# Designing a minibinder against a phage tail tube assembly chaperone

The target was a phage tail tube assembly chaperone from Liquorilactobacillus nagelii.

Target sequence: MKILQKEFSSKSFEVKASNKNMRKAYKMQLVMAKAGDIEGKEPVLQIQQALDVTNQLVDFISSVLKLDDDQLEKLDDLESEKTIKIANHIILRLMGLTDQQIKESEEEQKKEEKK

Starting binder sequence: SPSEEDEAKRAKLAKAREDVDDNIDRLFELVDKRAEESDDEEIRNLREQVERSRELADIVFDALEKNPNGILELFMLEVIQKHIRVLLKQLQ

The predicted pose of the binder on its target:
């Protein structure tokens, strides 16, 4: 499949829904789903956990898209929310959703939230 | 008032959990019905996707019930909901 991430390149990345990439996607989802298990910890441990999650997000995006050094530097300069959105977009694409299906689902969700 | 806002967040979360659980149950019904007609690799892979979505949804909702402001968990919930919505449209 082809995935476009304009932050890194004007050309689409060739990505396979391989067993390897599907395991990476599910593992990344688990990491994000469990990220809040830092409440009640000392502030230093909370900061270290946040860094660990950020590093895993960067590693996930870089390894699936096969970013070169220049593209990885661009990824490192992104804000946390944008990084999470990029990772989630890649996950949805690996699960078989098209860009149009993602866009339509987002529009339907916004309509439900406004009610 | 913070107490009223917390109750509203928990009620919205409980509704979202019920909706996701209902949709996952519906997906299992649809997948199992198709498996009765033809048990091929595509149907087995689809069933595995629904099973993983259930597992992930349970983890995410359990975490959000402890901390409704978990940003990463809220983004993951959006991913789960989008995936389920698309699967339902494909199978119904």
């Amino acid at each position: 499949m082809k995935i476009l991430q304009k932050e890194f390149s004007s050309k689409s990345f060739e990505v396979k829904a391989s067993n390897k990439n599907m395991r990476k996607a599910y593992k990344m989802q688990l990491v994000m789903a469990k990220a809040g298990d830092i409440e009640g910890k000392e502030p230093v441990l909370q900061i270290q956990q946040a860094l660990d999650v950020t590093n895993q997000l960067v590693d996930f995006i870089s390894s699936v898209l096969k970013l070169d050094d220049d593209q990885l530097e661009k990824l490192d300069d992104l804000e946390s929310e944008k990084t999470i959105k990029i990772a989630n977009h890649i996950i949805l694409r690996l699960m078989g959703l098209t860009d149009q299906q993602i866009k339509e689902s987002e529009e339907e969700q916004k309509k439900e939230e406004k009610k | 008032s913070p107490s009223e806002e917390d109750e509203a967040k928990r009620a919205k979360l409980a509704k979202a959990r019920e909706d996701v659980d209902d949709n996952i149950d519906r997906l299992f019904e649809l997948v199992d019905k198709r498996a009765e007609e033809s048990d091929d690799e595509e149907i087995r892979n689809l069933r595995e996707q629904v099973e993983r979505s259930r597992e992930l949804a349970d983890i995410v909702f359990d975490a959000l019930e402890k901390n409704p402001n978990g940003i990463l968990e809220l983004f993951m919930l959006e991913v789960i909901q989008k995936h389920i919505r698309v699967l339902l449209k494909q199978l119904q």

All structures and outcomes here were computed, and none was checked by experiment.

Mutant 1. The binder change E65A left the calculated ranking essentially where it was. Position 65, in helix 2, had no steady contact with the target as either glutamate or alanine, so removing the charge neither broke nor created an interaction there. The starting design remained the incumbent, the best design so far and the parent of the next mutant.

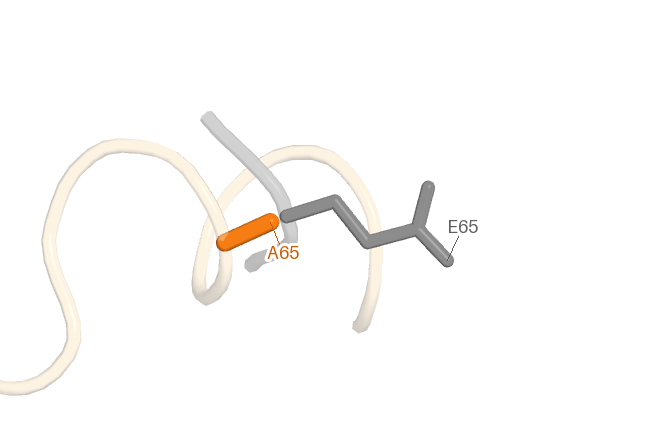
E65A, with the old side chain in gray and the new in orange; target residues, blue in close-ups, are too distant to appear here. Throughout, dashed lines are the polar contacts of just the one model drawn; only those that persist from model to model count as bonds in the text.

Mutant 2. L56I was favored by the calculation. In helix 2, leucine had rested against target Q29 and L30, and isoleucine kept both while adding target Y26. The two side chains are equal in size, but isoleucine branches closer to the backbone, which probably put its bulk where this target helix could use it. This mutant became the incumbent.

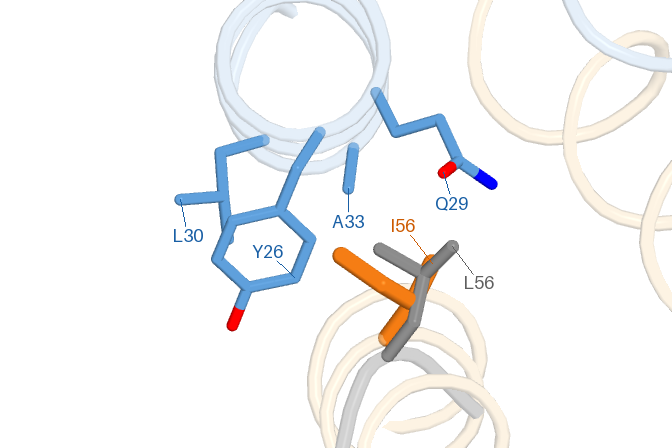
L56I beside target Y26, Q29, L30 and A33.

Mutant 3. Together, M76W, R85N and V86L were expected to reduce affinity greatly. All lay in helix 3, where M76 had touched target Q29 and M32, R85 had engaged target S105, E108 and E112, and V86 had met target L97 and Q101. The mutant could not be placed reliably on the target, so there were no new contacts to compare. Crowding by tryptophan and loss of arginine's salt bridges were both plausible causes. None of the changes was kept.

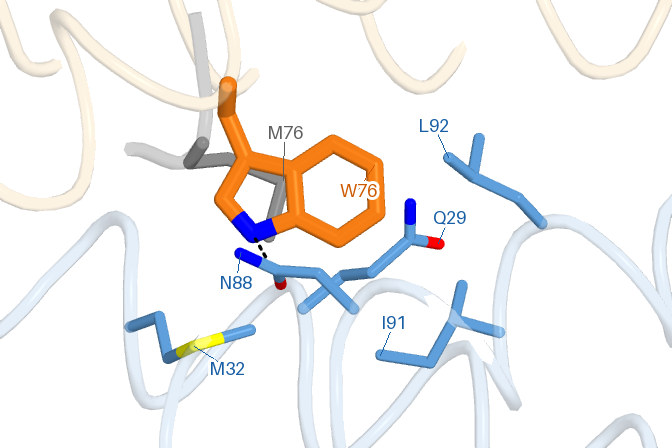
M76W with target Q29, M32, N88, I91 and L92.

Mutant 4. Q49N with H83Y was expected to enhance affinity. Position 49 in helix 2 stayed peripheral, grazing target M95 before and M22 and M95 afterward. In helix 3, histidine had lain against target M95, whereas tyrosine reached L97 as well. A larger aromatic ring seemed well suited to this hydrophobic patch, although the two changes were not tested separately. Both were carried forward.

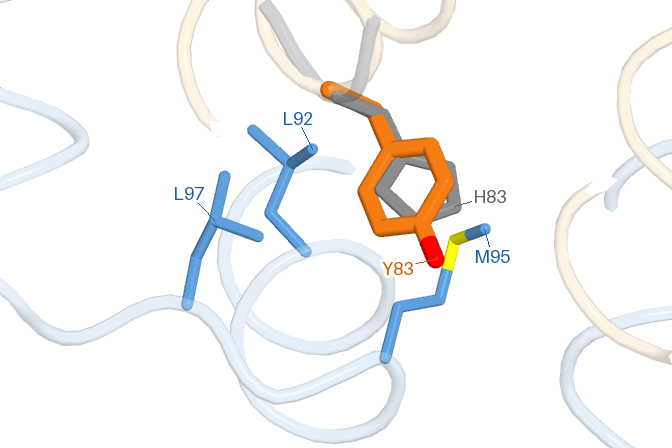
H83Y near target L92, M95 and L97.

Mutant 5. The helix 3 pair M76A and L77N was strongly disfavored by the calculation. Alanine gave up methionine's contacts with target Q29 and M32, while position 77, previously without a steady partner, formed a backbone hydrogen bond with target Q109. The whole binder shifted, losing contacts with target Y26, M32 and K34 and acquiring others, including an approach of binder D19 to the like-charged target E112. A side chain of some bulk at 76 may have helped to seat the helix. The incumbent stood.

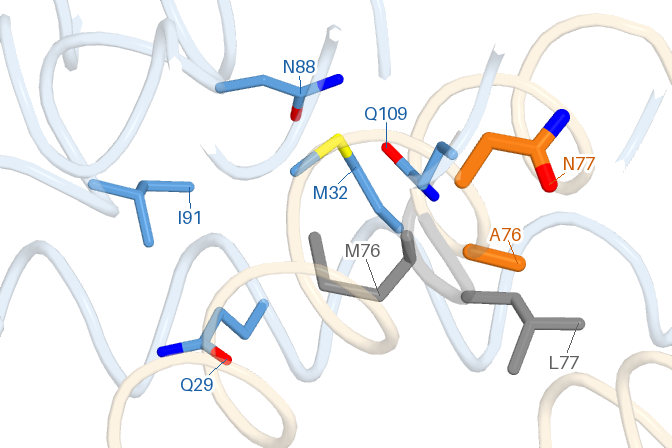
M76A and L77N with target Q29, M32, N88 and Q109.

Mutant 6. F75G, K82I and Y83F, all in helix 3, made no appreciable difference to predicted affinity. Glycine surrendered the ring's contacts with target E81, I84 and K85 and only brushed N88. I82 still lay against target L92, S105 and E106, though without lysine's salt bridge to E106, and F83 covered target M95 and L97 as tyrosine had. Unless the effects canceled, the ring at 75, the charge at 82 and the hydroxyl at 83 all seemed dispensable. The changes were not adopted.

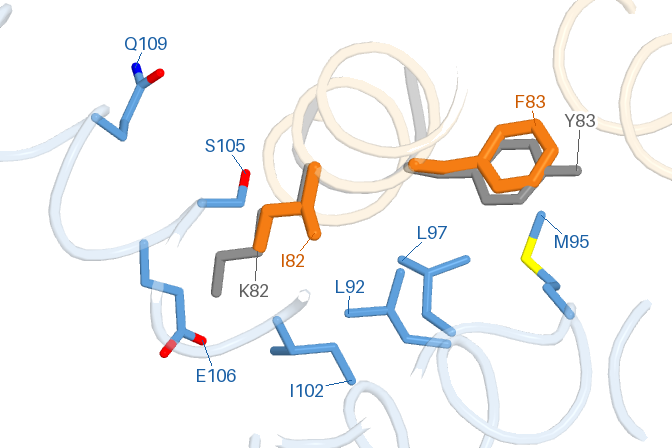
K82I and Y83F among target L92, M95, L97, S105 and E106.

Mutant 7. For E55I, V60M and E73L, the calculation predicted a large loss of affinity. In helix 2, I55 could not replace glutamate's hydrogen bond to target Y26, while M60 stayed on target A33. In helix 3, E73 had touched target A33 and hydrogen-bonded to the backbone of G36; leucine merely leaned on G36. Binder I56, I59 and L72 also lost contacts, despite gains elsewhere. Nonpolar groups may have suited these polar partners poorly, but no single change could be blamed, and all were dropped.

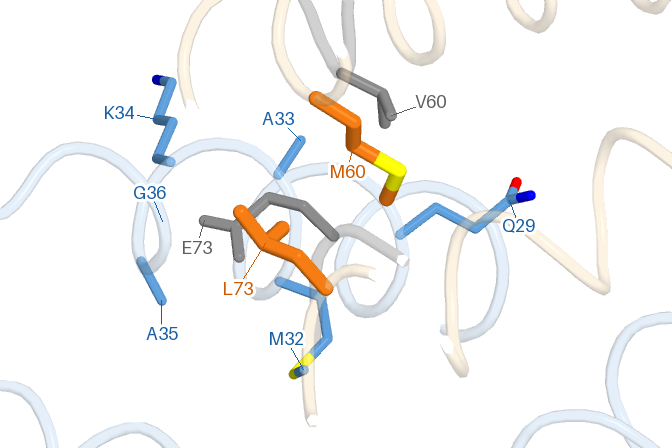
E73L and V60M beside target M32, A33, K34, A35 and G36.

Mutant 8. Combining R52E, I56T and F75Q was heavily disfavored. Position 52 in helix 2 kept its contact with target Y26. T56, however, only skimmed target Q29, L30 and A33, where isoleucine had sat firmly on Y26, Q29 and L30. Of phenylalanine's target partners, Q75 retained just I84. Binder E55 lost its hydrogen bond to target Y26, although binder Q81 gained one to target Q109. Weaker hydrophobic packing at 56 was a likely contributor, and the incumbent stayed.

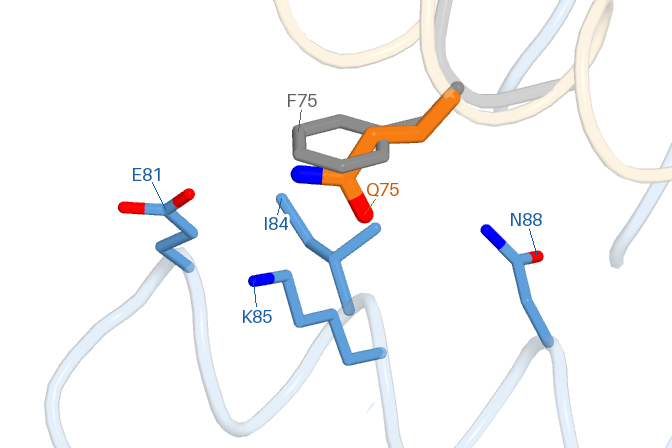
F75Q with target E81, I84, K85 and N88.

Mutant 9. M76Y plus V86Y was expected to reduce affinity sharply. Locally, little looked amiss: Y76 kept target Q29 and M32 and added a hydrogen bond to Q29, and Y86 kept target L97 and Q101. Over in helix 2, though, binder E55 lost its bond to target Y26, and binder I56 lost target Y26 and Q29. One or both larger rings may have levered that helix away, at a cost new hydrogen bonds did not repay. Neither change was retained.

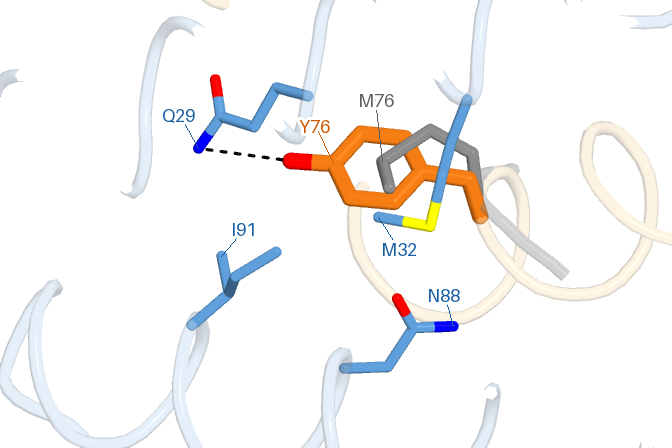
M76Y near target Q29, M32, N88 and I91.

Mutant 10. With S53L and R85N, the design ranked far below the incumbent. S53 in helix 2 had lightly touched target M95, and leucine found no steady partner. R85 had hydrogen-bonded to target S105, lain along S105 and E108, and formed a salt bridge with E112; asparagine only grazed target S105 and Q109. A short, neutral side chain was probably a poor match for this acidic stretch, though S53L may have shared the responsibility. Both were discarded.

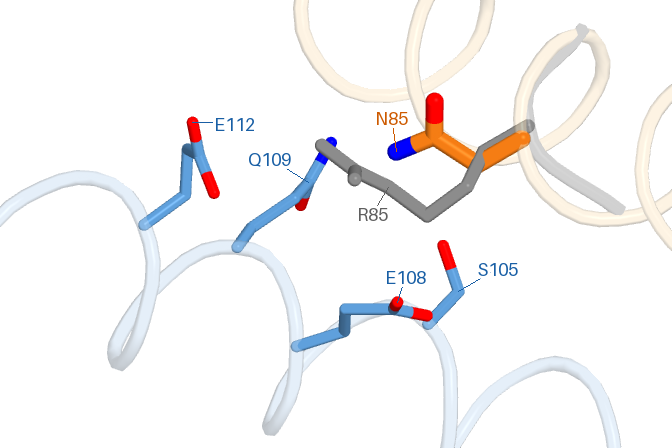
R85N facing target S105, E108, Q109 and E112.

Mutant 11. E55D and L72K were, as a pair, neither favored nor disfavored. The shorter aspartate lost the hydrogen bond to target Y26, suggesting that this bond was not essential. In helix 3, K72 kept leucine's contacts with target A35 and I84 and exchanged M32 for V53, while binder R85 picked up target Q109. Lysine's long hydrocarbon stem presumably stood in for leucine. The incumbent was unchanged.

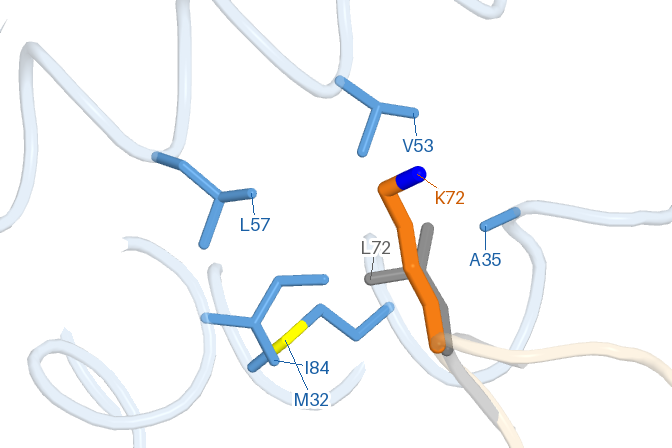
L72K among target M32, A35, V53, L57 and I84.

Mutant 12. E73D with M76I left expected affinity about level. Aspartate stayed on target A33 but lost the hydrogen bond to the G36 backbone, and binder L72 slipped off target A35. Isoleucine preserved methionine's contacts with target Q29 and M32. Set beside the alanine, tyrosine and tryptophan mutants, this suggested a preference for a medium-sized hydrophobic residue at 76, although each had carried other changes. The pair was not taken forward.

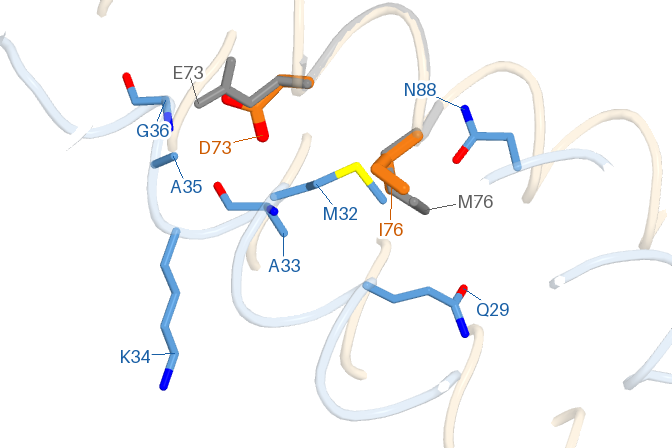
E73D and M76I with target Q29, M32, A33 and G36.

Mutant 13. E78H and Y83H, both in helix 3, were strongly disfavored by the calculation. H78 settled against target Q109, which glutamate had scarcely reached. Returning to histidine at 83 kept target M95 but gave up L97, and binder R85 lost its packing against target S105 and E108. The result agreed with mutant 4 in pointing to a larger, more hydrophobic ring at 83, without excluding harm from H78. The incumbent held.

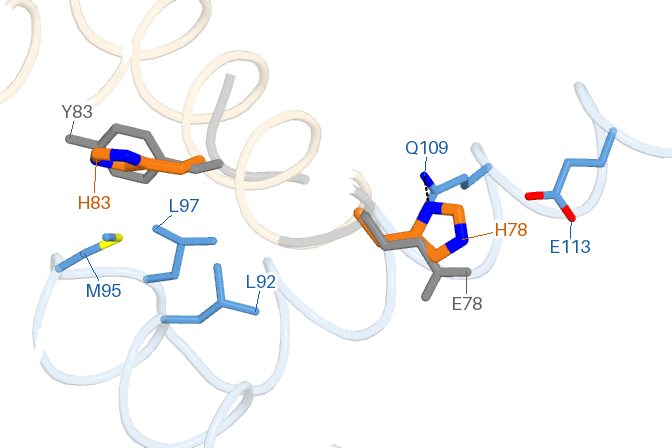
Y83H and E78H near target L92, M95, L97, Q109 and E113.

Mutant 14. The set N49Q, R52F and R85E was expected to reduce affinity. Position 49 remained marginal, and F52 extended arginine's contact with target Y26 to Q29 and L30. Binder E55 and I56 lost their hold on target Y26, though some contacts appeared elsewhere. E85 still hydrogen-bonded to target S105, but it lost the salt bridge with E112 and put a negative charge near E108. Repulsion was a reasonable, if unisolated, explanation, and the set was rejected.

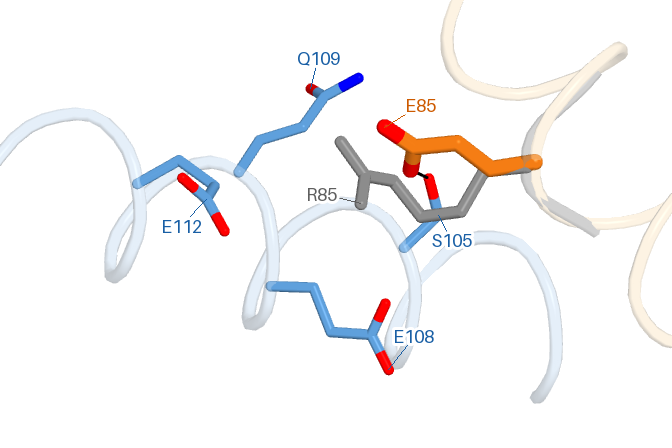
R85E facing target S105, E108, Q109 and E112.

Mutant 15. S53Q, L72F and E78Q were together favored by the calculation. Where serine had only brushed target M95, Q53 lay against it and hydrogen-bonded to target Q29. F72 kept leucine's target partners M32, A35 and I84 and reached farther, to A50, V53 and L57. Q78 lost a faint contact with target Q109. Better filling of a hydrophobic pocket and the new polar link could each have helped. All three changes entered the new incumbent.

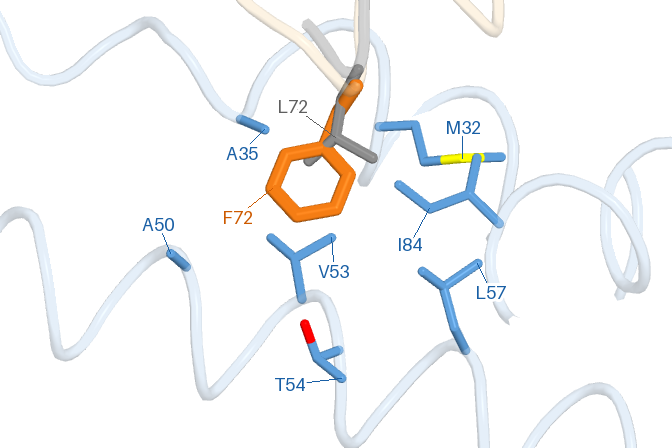
L72F among target M32, A35, A50, V53, L57 and I84.

Mutant 16. E65A, N69M and F75A gave a design that ranked alongside the incumbent without replacing it. Neither binder position 65 nor loop position 69 had a steady target contact before or after. A75 gave up the ring's packing against target E81, I84 and K85 and just skimmed I84 and N88. As in mutant 6, an apparently well-engaged side chain was removed at little computed cost.

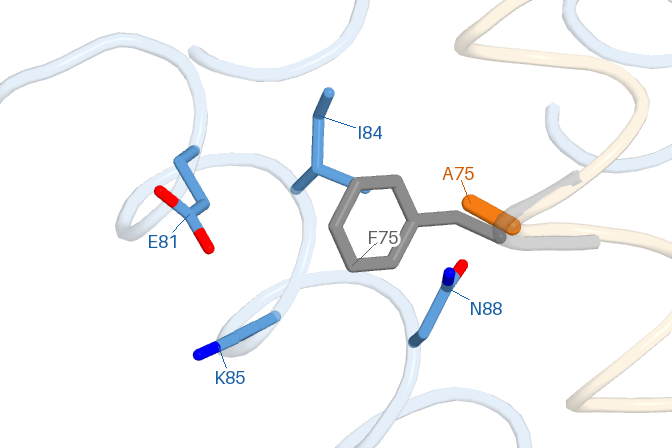
F75A beside target E81, I84, K85 and N88.

Mutant 17. Pairing I56S with F75L lowered the expected affinity. Serine made only glancing contact with target Y26, Q29, L30 and A33 in place of isoleucine's close fit. L75 kept target I84, lost E81 and K85, and made a backbone hydrogen bond with N88. Because mutants with glycine or alanine at 75 had held level, the small polar residue at 56 was the likelier cause, echoing threonine in mutant 8. Neither change was kept.

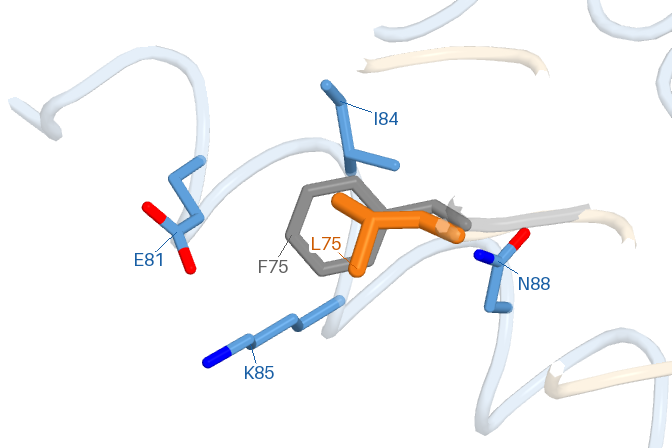
F75L beside target E81, I84, K85 and N88.

Mutant 18. On its own, F75A was neutral in the calculation. Contacts with target E81, I84 and K85 gave way to light touches on M32, I84 and N88. With no accompanying change to mask a loss, this was the clearest evidence that the ring added little, perhaps because two of its neighbors were charged and offered poor hydrophobic burial. The incumbent kept F75.

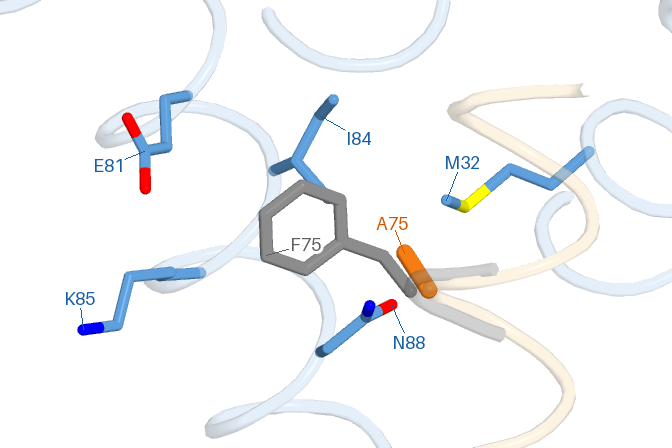
F75A with target M32, E81, I84, K85 and N88.

Mutant 19. After R52Q, E65A and K82I, predicted affinity was much the same. Q52 touched target Y26 as arginine had, and position 65 again had no steady partner. I82 preserved the packing against target L92, S105 and E106 without the salt bridge, while binder F75 gained a backbone hydrogen bond with target N88. As in mutant 6, lysine's charge seemed unnecessary so long as the packing remained. The changes were set aside.

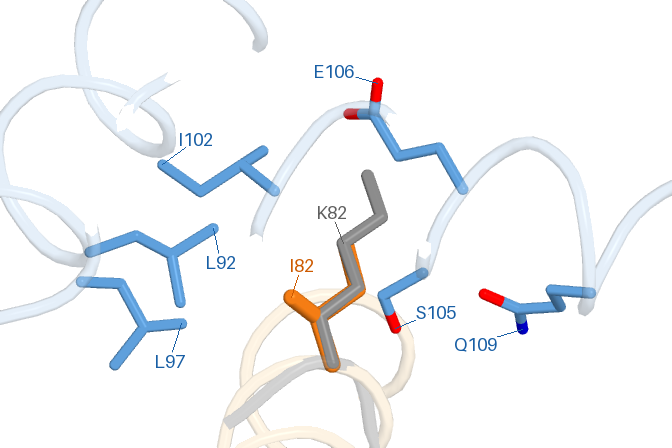
K82I near target L92, L97, I102, S105, E106 and Q109.

The best design overall was mutant 15, carrying Q49N, S53Q, L56I, L72F, E78Q and H83Y. The calculation favored it strongly over the start, and its interface was predicted with confidence.

Final binder sequence: SPSEEDEAKRAKLAKAREDVDDNIDRLFELVDKRAEESDDEEIRNLRENVERQREIADIVFDALEKNPNGIFELFMLQVIQKYIRVLLKQLQ

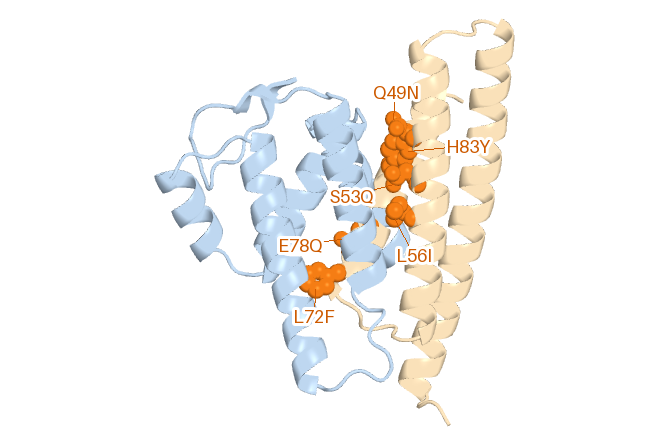
The final complex, with the target in pale blue, the binder in pale orange and side chains that differ from the start as orange spheres.

Against this target, the predictions favored well-fitted hydrophobic side chains along binder helices 2 and 3. Isoleucine at 56, against target Y26, Q29 and L30, was the only gain traced to a single change. Combined changes supported phenylalanine at 72 in the pocket around target M32, V53 and L57, methionine or isoleucine at 76 against target Q29 and M32, and tyrosine or phenylalanine at 83 over target M95 and L97. They also supported glutamine at 53, bonding to target Q29, and arginine at 85, facing target E108 and E112. Binder I59, V60, V79 and V86 supplied further packing, and Q81 and K89 polar contacts, but their individual worth was not established.

The calculation was tolerant at binder positions 65, 69 and 75, and accepted loss of the charge at 52 or 82 and shorter acids at 55 or 73. It disfavored mutants with small polar residues at 56, alanine or large aromatics at 76, histidine at 83, asparagine or glutamate at 85, or hydrophobic replacements for both acids at 55 and 73. Those were the choices to avoid, along with added bulk that made a local contact while loosening the neighboring helix's hold on the target.